# Side-chain replacements in an antibody Fv against a virulence factor B S1 domain protein

The binder covers a surface of β-strands rich in aromatic and aliphatic side chains, bordered by polar and acidic residues. This surface belongs to the conserved virulence factor B first S1 domain-containing protein from Bacteroidota, and the sequence shown may be one domain of it. All complexes described here are computer models, and the binding outcomes are predicted from them rather than measured.

Target sequence: MEIGKTNRLKAARTTEFGFFLVDEEGNEVLLPNAYVSEELKLDDEIDVFIYRDSENRIVATTLKPYVELEEFAYLKVNQVNKFGAFLDWGLLKDLMVPFSEQNERMEEGNSYVIFMFMDESS

Starting Fv: VH: QVQLQQSGAEVKKPGESLKISCKGSGYSFTEFFIGWVRQMPGKGLEWMGIIVLARSKTRYSPSFQGQVTISADKSISTAYMQWSSLKASDTAMYYCARVGVISSSRFVIILDGGFDIWGQGTMVTVSS VL: DIQMTQSPSTLSASVGDRVTITCRASQSKDIEVAWYQQKPGKAPKLLIYQTSKLASGVPSRFSGSESGTEFTLTISSLQPDDFATYYCQQYSVIPWTFGQGTKLEIK

In silico complex, binder last:
């Protein structure tokens, strides 16, 4: 499975937290209950976006982000707080940009062009 | 002092190859993007493409896809544009320009937009 | 792809005039626009980015605005140094695109 991209995975088992999806190599990822539809059944194949959440866990979502790995997108800042700016990228949780990474302060309600990539260290 | 220095003017014949350069100085080269802009004599500006220097990733205008190659040598802070076989219609001024960056993180580069620093231009003349 | 249609192609005005140049996007999308000034024989210079933000060192008589698909560069009181060609550019959607340009001539 490829982090930062849409993957087609199979629903392998259920838990109290959601479905575990599996790739052809047997690697598993959690699809949390918030994304599980009534129609999803064991052995179904479904398209999911794989990403790292704020706790650095690998998770799946059925939502489609506005940007995937190595793509440009135009994203809106939903809020700014004491830690940084939060961009709406189409998932339930915003993409956070810490103040320490900003050369110029990003403003709530403004939109910015972004390029998405993955540092090999993450 | 932030600047982009382009290679000198070129006079070529149709069918010849050419590689022109754009050297950045006075800033952290790989934290930014370099775009290329064509201006045909007496005409407006045309976006040709962009290189994301941190990842050496290129995106081309559909009009220029397959017509030119954009590349970079990060060790000498230099971007390039290359033609394998020039045509008379390639006669133009070619600019490189830097894209402004607000933020560069491990997951995302945020642009503040526009071309904030321009090279002086490289005039390419192709005549038969 | 988003085309930027710029008007007028040529504009004549006197020193002190208020001048507006318009750029219309071909699609109703939320986009950002930059404006550039280019004098003969020189590289373009950034005037406005993010639709309305003034670039460093640019006089405050320049401003940018938007309404729907229409983007406007305004020079509030034209100066002799403002004789140039002006370009808009959208940079929110790949491929990035320029308007055709407006040549501003001083009467």
């Amino acid at each position: 499975m490829e982090i930062g991209k849409t993957n087609r995975l199979k629903a392998a088992r259920t838990t109290e937290f959601g479905f575990f999806l599996v790739d052809e190599e047997g690697n598993e990822v959690l699809l949390p209950n918030a994304y599980v539809s009534e129609e999803l059944k064991l052995d179904d194949e479904i398209d999911v976006f794989i990403y790292r959440d704020s706790e650095n866990r690998i998770v799946a979502t059925t939502l489609k982000p506005y940007v995937e790995l190595e793509e440009f997108a135009y994203l809106k800042v939903n809020q700014v707080n004491k830690f940084g700016a939060f961009l709406d990228w189409g998932l339930l949780k915003d993409l956070m940009v810490p103040f320490s990474e900003q050369n110029e302060r990003m403003e709530e309600g403004n939109s910015y062009v972004i390029f998405m990539f993955m540092d090999e260290s993450s | 002092q932030v600047q982009l220095q382009q290679s000198g003017a070129e006079v070529k014949k149709p069918g010849e190859s050419l590689k022109i350069s754009c050297k950045g100085s006075g800033y952290s080269f790989t934290e930014f993007f370099i775009g290329w802009v064509r201006q045909m004599p007496g005409k407006g500006l045309e976006w040709m493409g962009i290189i994301v220097l941190a990842r050496s990733k290129t995106r081309y205008s559909p009009s220029f896809q397959g017509q030119v190659t954009i590349s970079a040598d990060k060790s000498i802070s230099t971007a390039y544009m290359q033609w394998s076989s020039l045509k008379a219609s390639d006669t133009a001024m070619y600019y490189c320009a830097r894209v402004g960056v607000i933020s560069s993180s491990r997951f995302v580069i945020i642009l503040d937009g526009g071309f904030d620093i321009w090279g002086q231009g490289t005039m390419v003349t192709v005549s038969s | 792809d988003i085309q930027m249609t710029q008007s007028p192609s040529t504009l004549s005005a006197s020193v002190g005039d208020r001048v507006t140049i318009t750029c219309r996007a071909s699609q109703s999308k939320d986009i950002e626009v930059a404006w550039y000034q280019q004098k003969p024989g020189k590289a373009p210079k950034l005037l406005i980015y993010q639709t309305s933000k003034l670039a460093s060192g640019v006089p405050s008589r320049f401003s940018g605005s938007e309404s729907g698909t229409e983007f406007t560069l305004t020079i509030s009181s034209l100066q002799p140094d403002d004789f140039a060609t002006y370009y808009c550019q959208q940079y929110s959607v790949i491929p990035w695109t320029f308007g055709q340009g407006t040549k501003l001539e001083i009467k």

Numbering runs sequentially along each chain, without an antibody scheme. Binder residues carry the label VH or VL, and the rest belong to the target.

In the starting design, which is the first running best, CDR-H3 pairs its backbone with target V113, F115, F117 and D119. CDR-H1 and CDR-H2 cover target F72 and F115, while VL meets Y74.

## 1. VH R106T and VL Y91M

VH R106 rests against target D119 and pairs with its backbone, and VL Y91 lies on target V113. The candidate is level with the running best by the score and is not kept. Both new residues only graze the target, but contacts appear elsewhere, including VL W96 on F72, and may offset the loss.

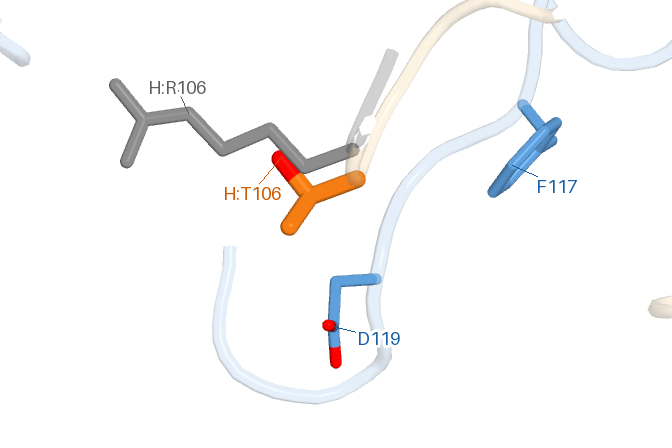
VH R106T beside target F117 and D119, with the old side chain in gray, the new one in orange and target residues in blue. Here and below, any dashes link polar atoms that lie close in one sampled model; the text counts only contacts that most of the models share.

## 2. VL E32D

VL E32, in CDR-L1, leans on target Y74 and hydrogen bonds to it. Shortening it leaves the score essentially unchanged, so the starting design stays. Aspartate bonds to Y74 through both backbone and side chain, which suggests that the longer reach is unnecessary.

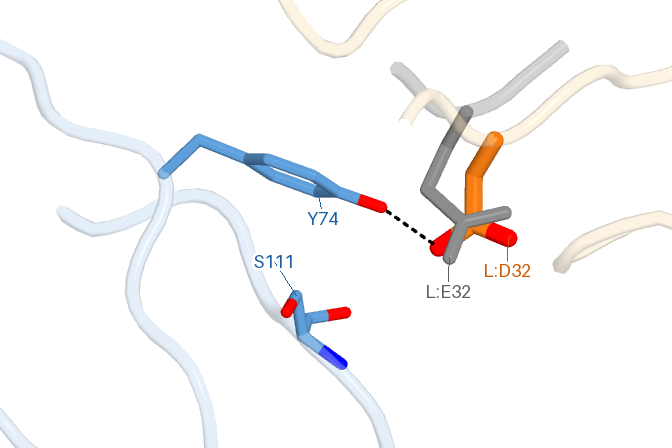
VL E32D with target Y74 and S111.

## 3. VH E31S and VL E32N

VH E31 has no stable contact with the target, whereas VL E32 engages Y74. By the score, this pair ties with the running best and is set aside. The serine stays out of contact, and the asparagine hydrogen bonds to target Y74 and the backbone of S111. Neither negative charge appears essential.

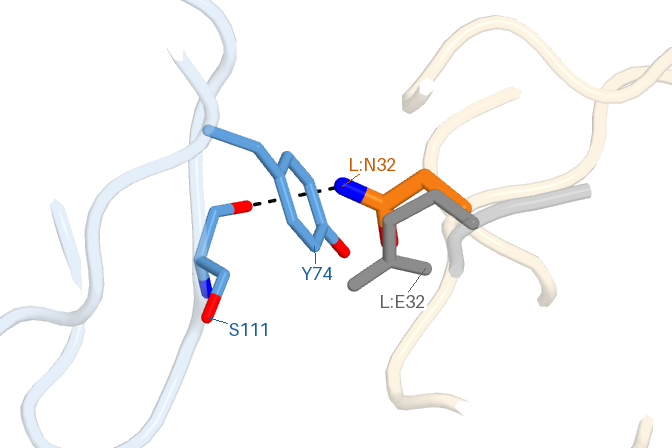
VL E32N near target Y74 and S111.

## 4. VL I94L

VL I94, in CDR-L3, sits against the ring of target F72. The replacement makes no appreciable difference to the score and is not retained. Leucine covers the same ring, as expected of a hydrophobic side chain of equal size.

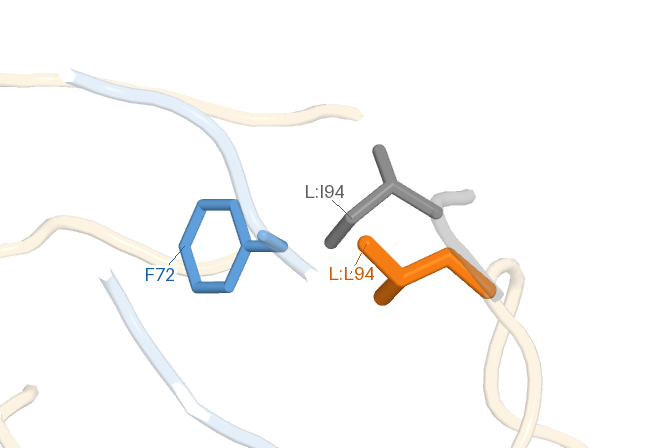
VL I94L beside target F72.

## 5. VH K57V

VH K57, in CDR-H2, lies against target F115. This candidate is superior by the score and becomes the running best. Valine touches both F115 and E70, and nearby VH R59 gains a hydrogen bond to the E70 backbone. A compact, nonpolar side chain probably fits beside the aromatic ring more readily than a flexible, charged lysine.

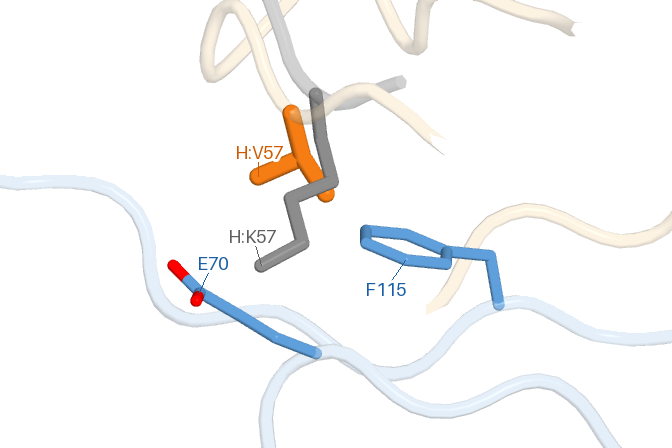
VH K57V with target E70 and F115.

## 6. VH R106K

VH R106 contacts target D119 and shares a backbone hydrogen bond with it. The lysine version is equivalent by the score, and arginine stays. Lysine preserves these contacts and the positive charge, so the acidic target loop probably meets much the same partner.

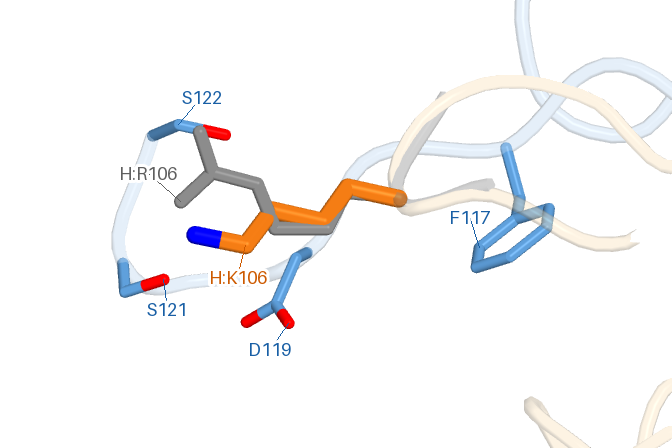
VH R106K among target F117, D119, S121 and S122.

## 7. VH L111E

VH L111 pairs with the backbone of target V113 and covers its side chain. With glutamate here, the design is inferior by the score and is dropped. The backbone bond survives, and the new side chain touches target F72 and V113. The likely cost is a carboxylate partly removed from water, with nonpolar neighbors that cannot satisfy its charge.

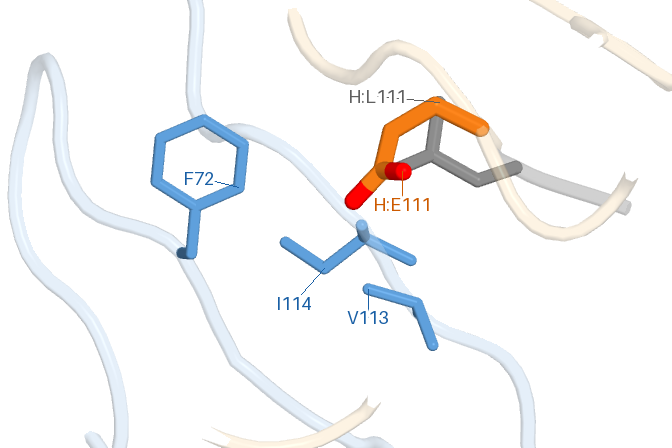
VH L111E beside target F72, V113 and I114.

## 8. VH F33W and VH S103R

VH F33 rests on target F72 and F115, while VH S103 bonds to the backbone of E101 and touches Q102. The combination is far inferior by the score and is discarded. Tryptophan still meets both rings, but arginine trades the serine's contacts for a backbone bond with Q102. VH I102 loses its backbone pairing with target N103, and VL Y49 and VL K53 lose their polar links to E104. Added bulk may displace this edge of the interface, although neither replacement can be blamed alone.

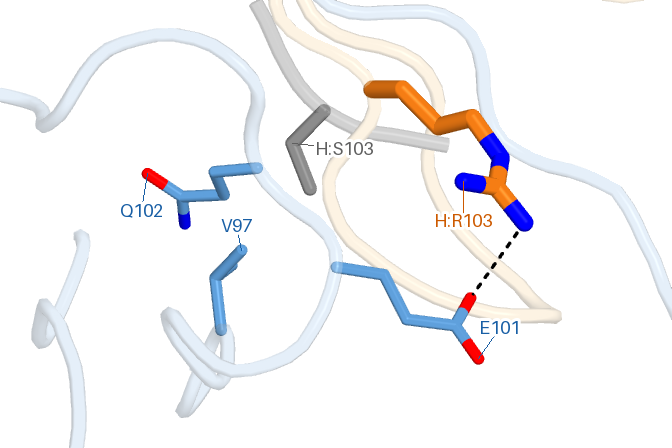
VH S103R with target V97, E101 and Q102.

## 9. VH R59K

VH R59 hydrogen bonds to the backbone of target E70 and lies against F72. The score hardly moves, and the running best stands. Lysine reproduces both interactions, presumably because it also has a hydrocarbon stem ending in a hydrogen bond donor.

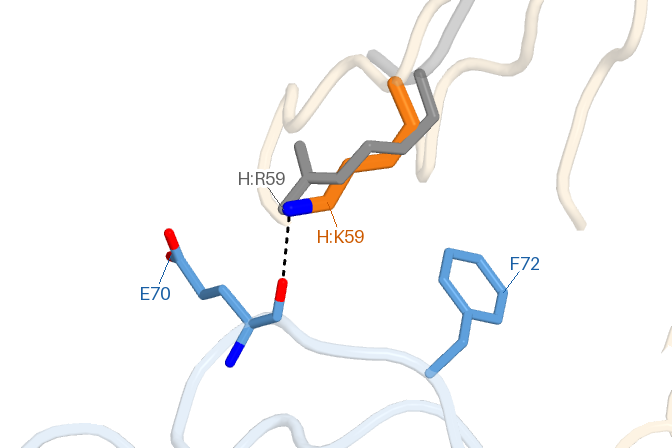
VH R59K near target E70 and F72.

## 10. VL D30Y and VL Y49W

VL D30 touches target Y74, and the framework residue VL Y49 hydrogen bonds to target E104. By the score the candidate is inferior, so neither replacement is kept. The new tyrosine stays on Y74, but tryptophan only brushes E104, and the salt bridge from VL K53 to E104 disappears. Depriving this glutamate of its partners is a plausible cause, though the two replacements are not tested separately.

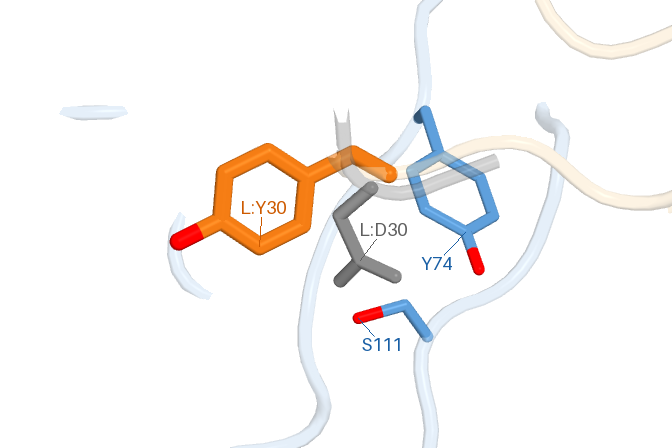
VL D30Y beside target Y74 and S111.

## 11. VH R59N

VH R59 spans target F72 and the backbone of E70. A shorter, neutral residue proves comparable by the score and is not adopted. Asparagine keeps the F72 contact without the E70 hydrogen bond, and VH I50 also meets F72. The lost bond therefore seems minor or readily compensated.

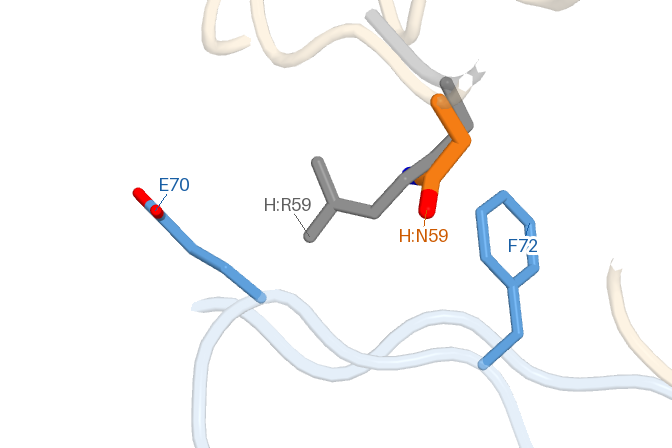
VH R59N with target E70 and F72.

## 12. VH F33P and VH V52L

VH F33 and VH V52 both press against target F72 and F115. Replacing them together gives a candidate that is inferior by the score, and both original residues remain. Leucine keeps those contacts and reaches F117, but proline has no lasting contact, and VH R55 loses its salt bridge with target E70. Lost aromatic cover, proline's backbone constraint or crowding by leucine could each contribute.

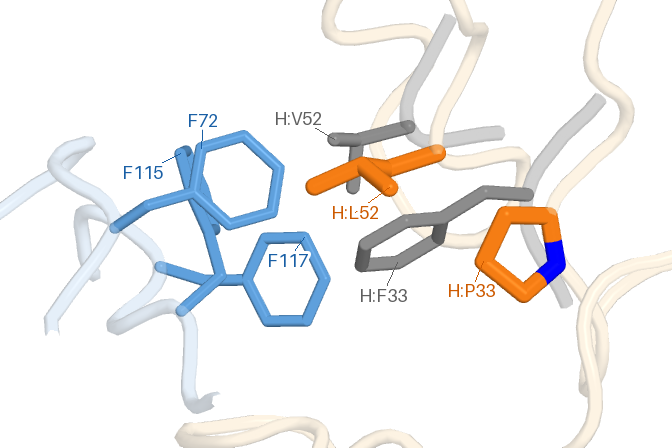
VH V52L and VH F33P with target F72, F115 and F117.

## 13. VH F107R and VL S92T

VH F107 engages the target through a backbone bond with F117, and VL S92 touches Y74. The pair is superior by the score, and both join VH K57V in the running best. Arginine retains the backbone bond, lies along target L95 and hydrogen bonds to the backbone of R52. Threonine, with its extra methyl group, touches V113 as well as Y74. Either set of added contacts, or both, may account for the gain.

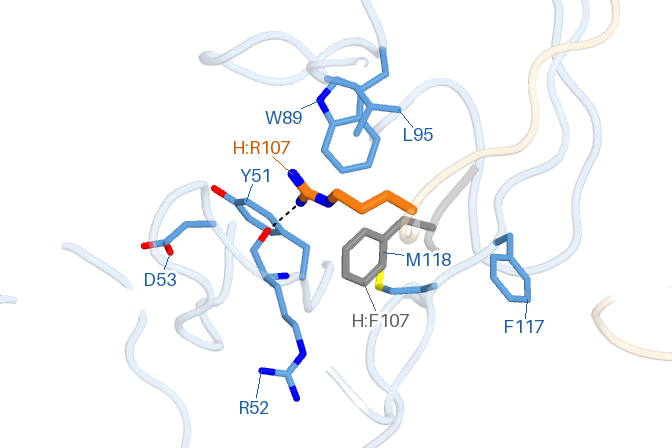
VH F107R among target Y51, R52, D53, W89, L95, F117 and M118.

## 14. VH I102L

VH I102 hydrogen bonds through its backbone to target N103 and sits among E104, M106 and Y112. Its isomer is superior by the score and is carried into the running best. Leucine keeps these contacts and adds Q102, while VH R106 gains a bond to the backbone of target S122. Moving the branch point away from the backbone probably lets the side chain fit this site more closely.

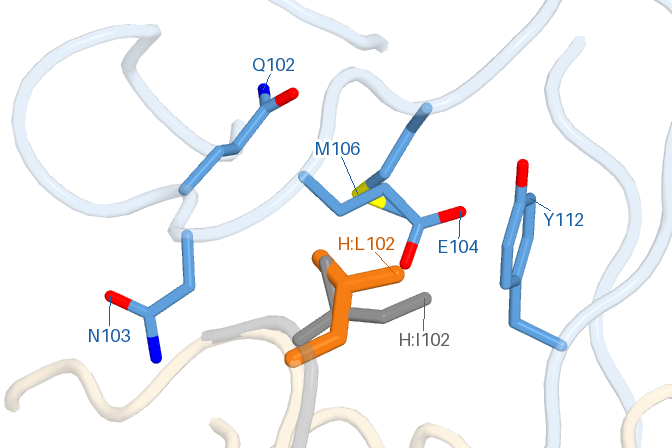
VH I102L with target Q102, N103, E104, M106 and Y112.

## 15. VH S103A and VH R106K

VH S103 bonds to the backbone of target E101, and VH R106 to the backbones of D119 and S122. The score does not separate this candidate from the running best, which is retained. Alanine gives up the E101 bond and touches Q102, while lysine still bonds to D119 and S122. A new backbone bond between VH S104 and target E101 may make up for the missing hydroxyl.

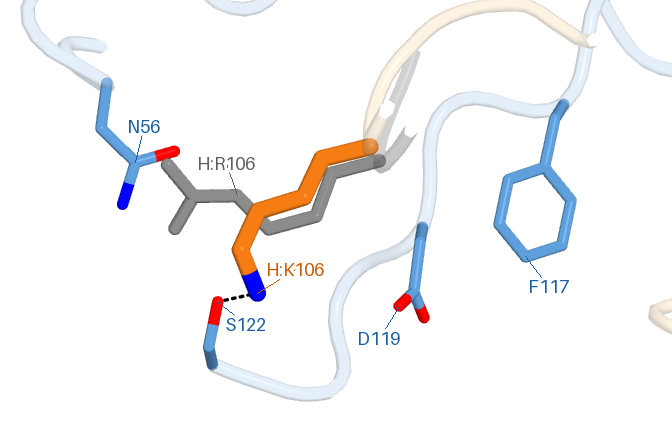
VH R106K near target N56, F117, D119 and S122.

## 16. VH L102S

VH L102 nestles among target Q102, E104, M106 and Y112, with its backbone bonded to N103. Serine is inferior by the score, so leucine stays. The small polar residue pairs with the backbones of N103 and E104 but loses the side-chain packing. Backbone hydrogen bonds apparently cannot substitute for hydrophobic bulk here.

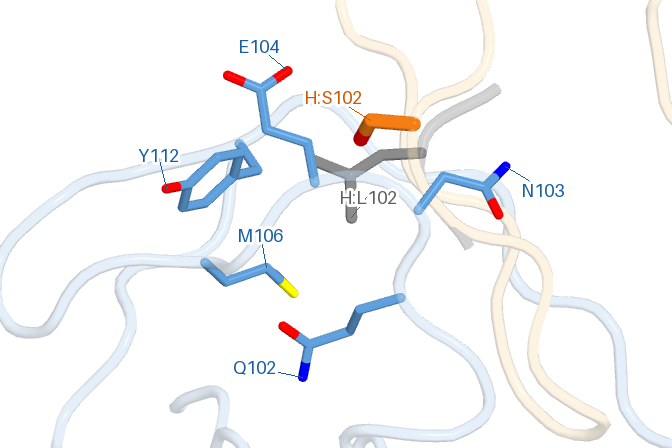
VH L102S with target Q102, N103, E104, M106 and Y112.

## The resulting design and the target's preferences

The overall best is candidate 14, which carries VH K57V, VH I102L, VH F107R and VL S92T. It is far superior to the starting design by the score, and its interface is predicted with confidence.

Final Fv: VH: QVQLQQSGAEVKKPGESLKISCKGSGYSFTEFFIGWVRQMPGKGLEWMGIIVLARSVTRYSPSFQGQVTISADKSISTAYMQWSSLKASDTAMYYCARVGVLSSSRRVIILDGGFDIWGQGTMVTVSS VL: DIQMTQSPSTLSASVGDRVTITCRASQSKDIEVAWYQQKPGKAPKLLIYQTSKLASGVPSRFSGSESGTEFTLTISSLQPDDFATYYCQQYTVIPWTFGQGTKLEIK

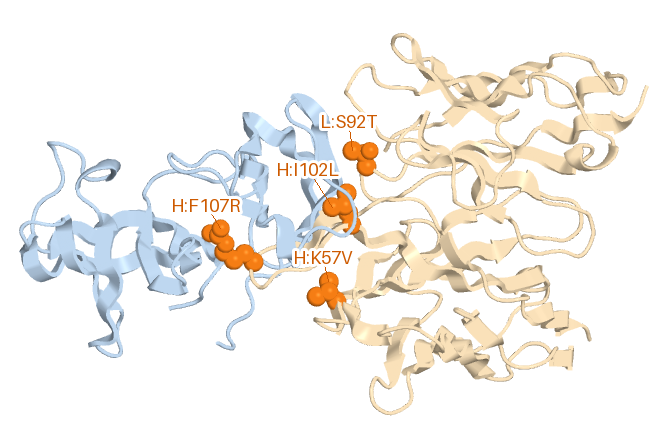
The whole final complex, with the target in pale blue, the binder in pale orange and side chains that differ from the start as orange spheres.

The predictions favor a CDR-H3 that pairs its backbone with the target from V113 to D119 and lays nonpolar side chains, VH V108 through VH L111, across the adjoining surface. At VH 102, leucine is preferred to isoleucine or serine. VH F33 and VH V52 cover target F72 and F115, and valine suits VH 57 better than lysine. Arginine at VH 107 and threonine at VL 92 are favored as a pair. The tested replacements at VH 59, VH 106, VL 32 and VL 94 make little difference to predicted binding.

The models disfavor a negative charge at VH 111 and a small polar residue at VH 102. Less certainly, because the evidence comes from paired replacements, they favor keeping phenylalanine at VH 33, a small residue at VH 103, and the polar links from VL Y49 and VL K53 to target E104.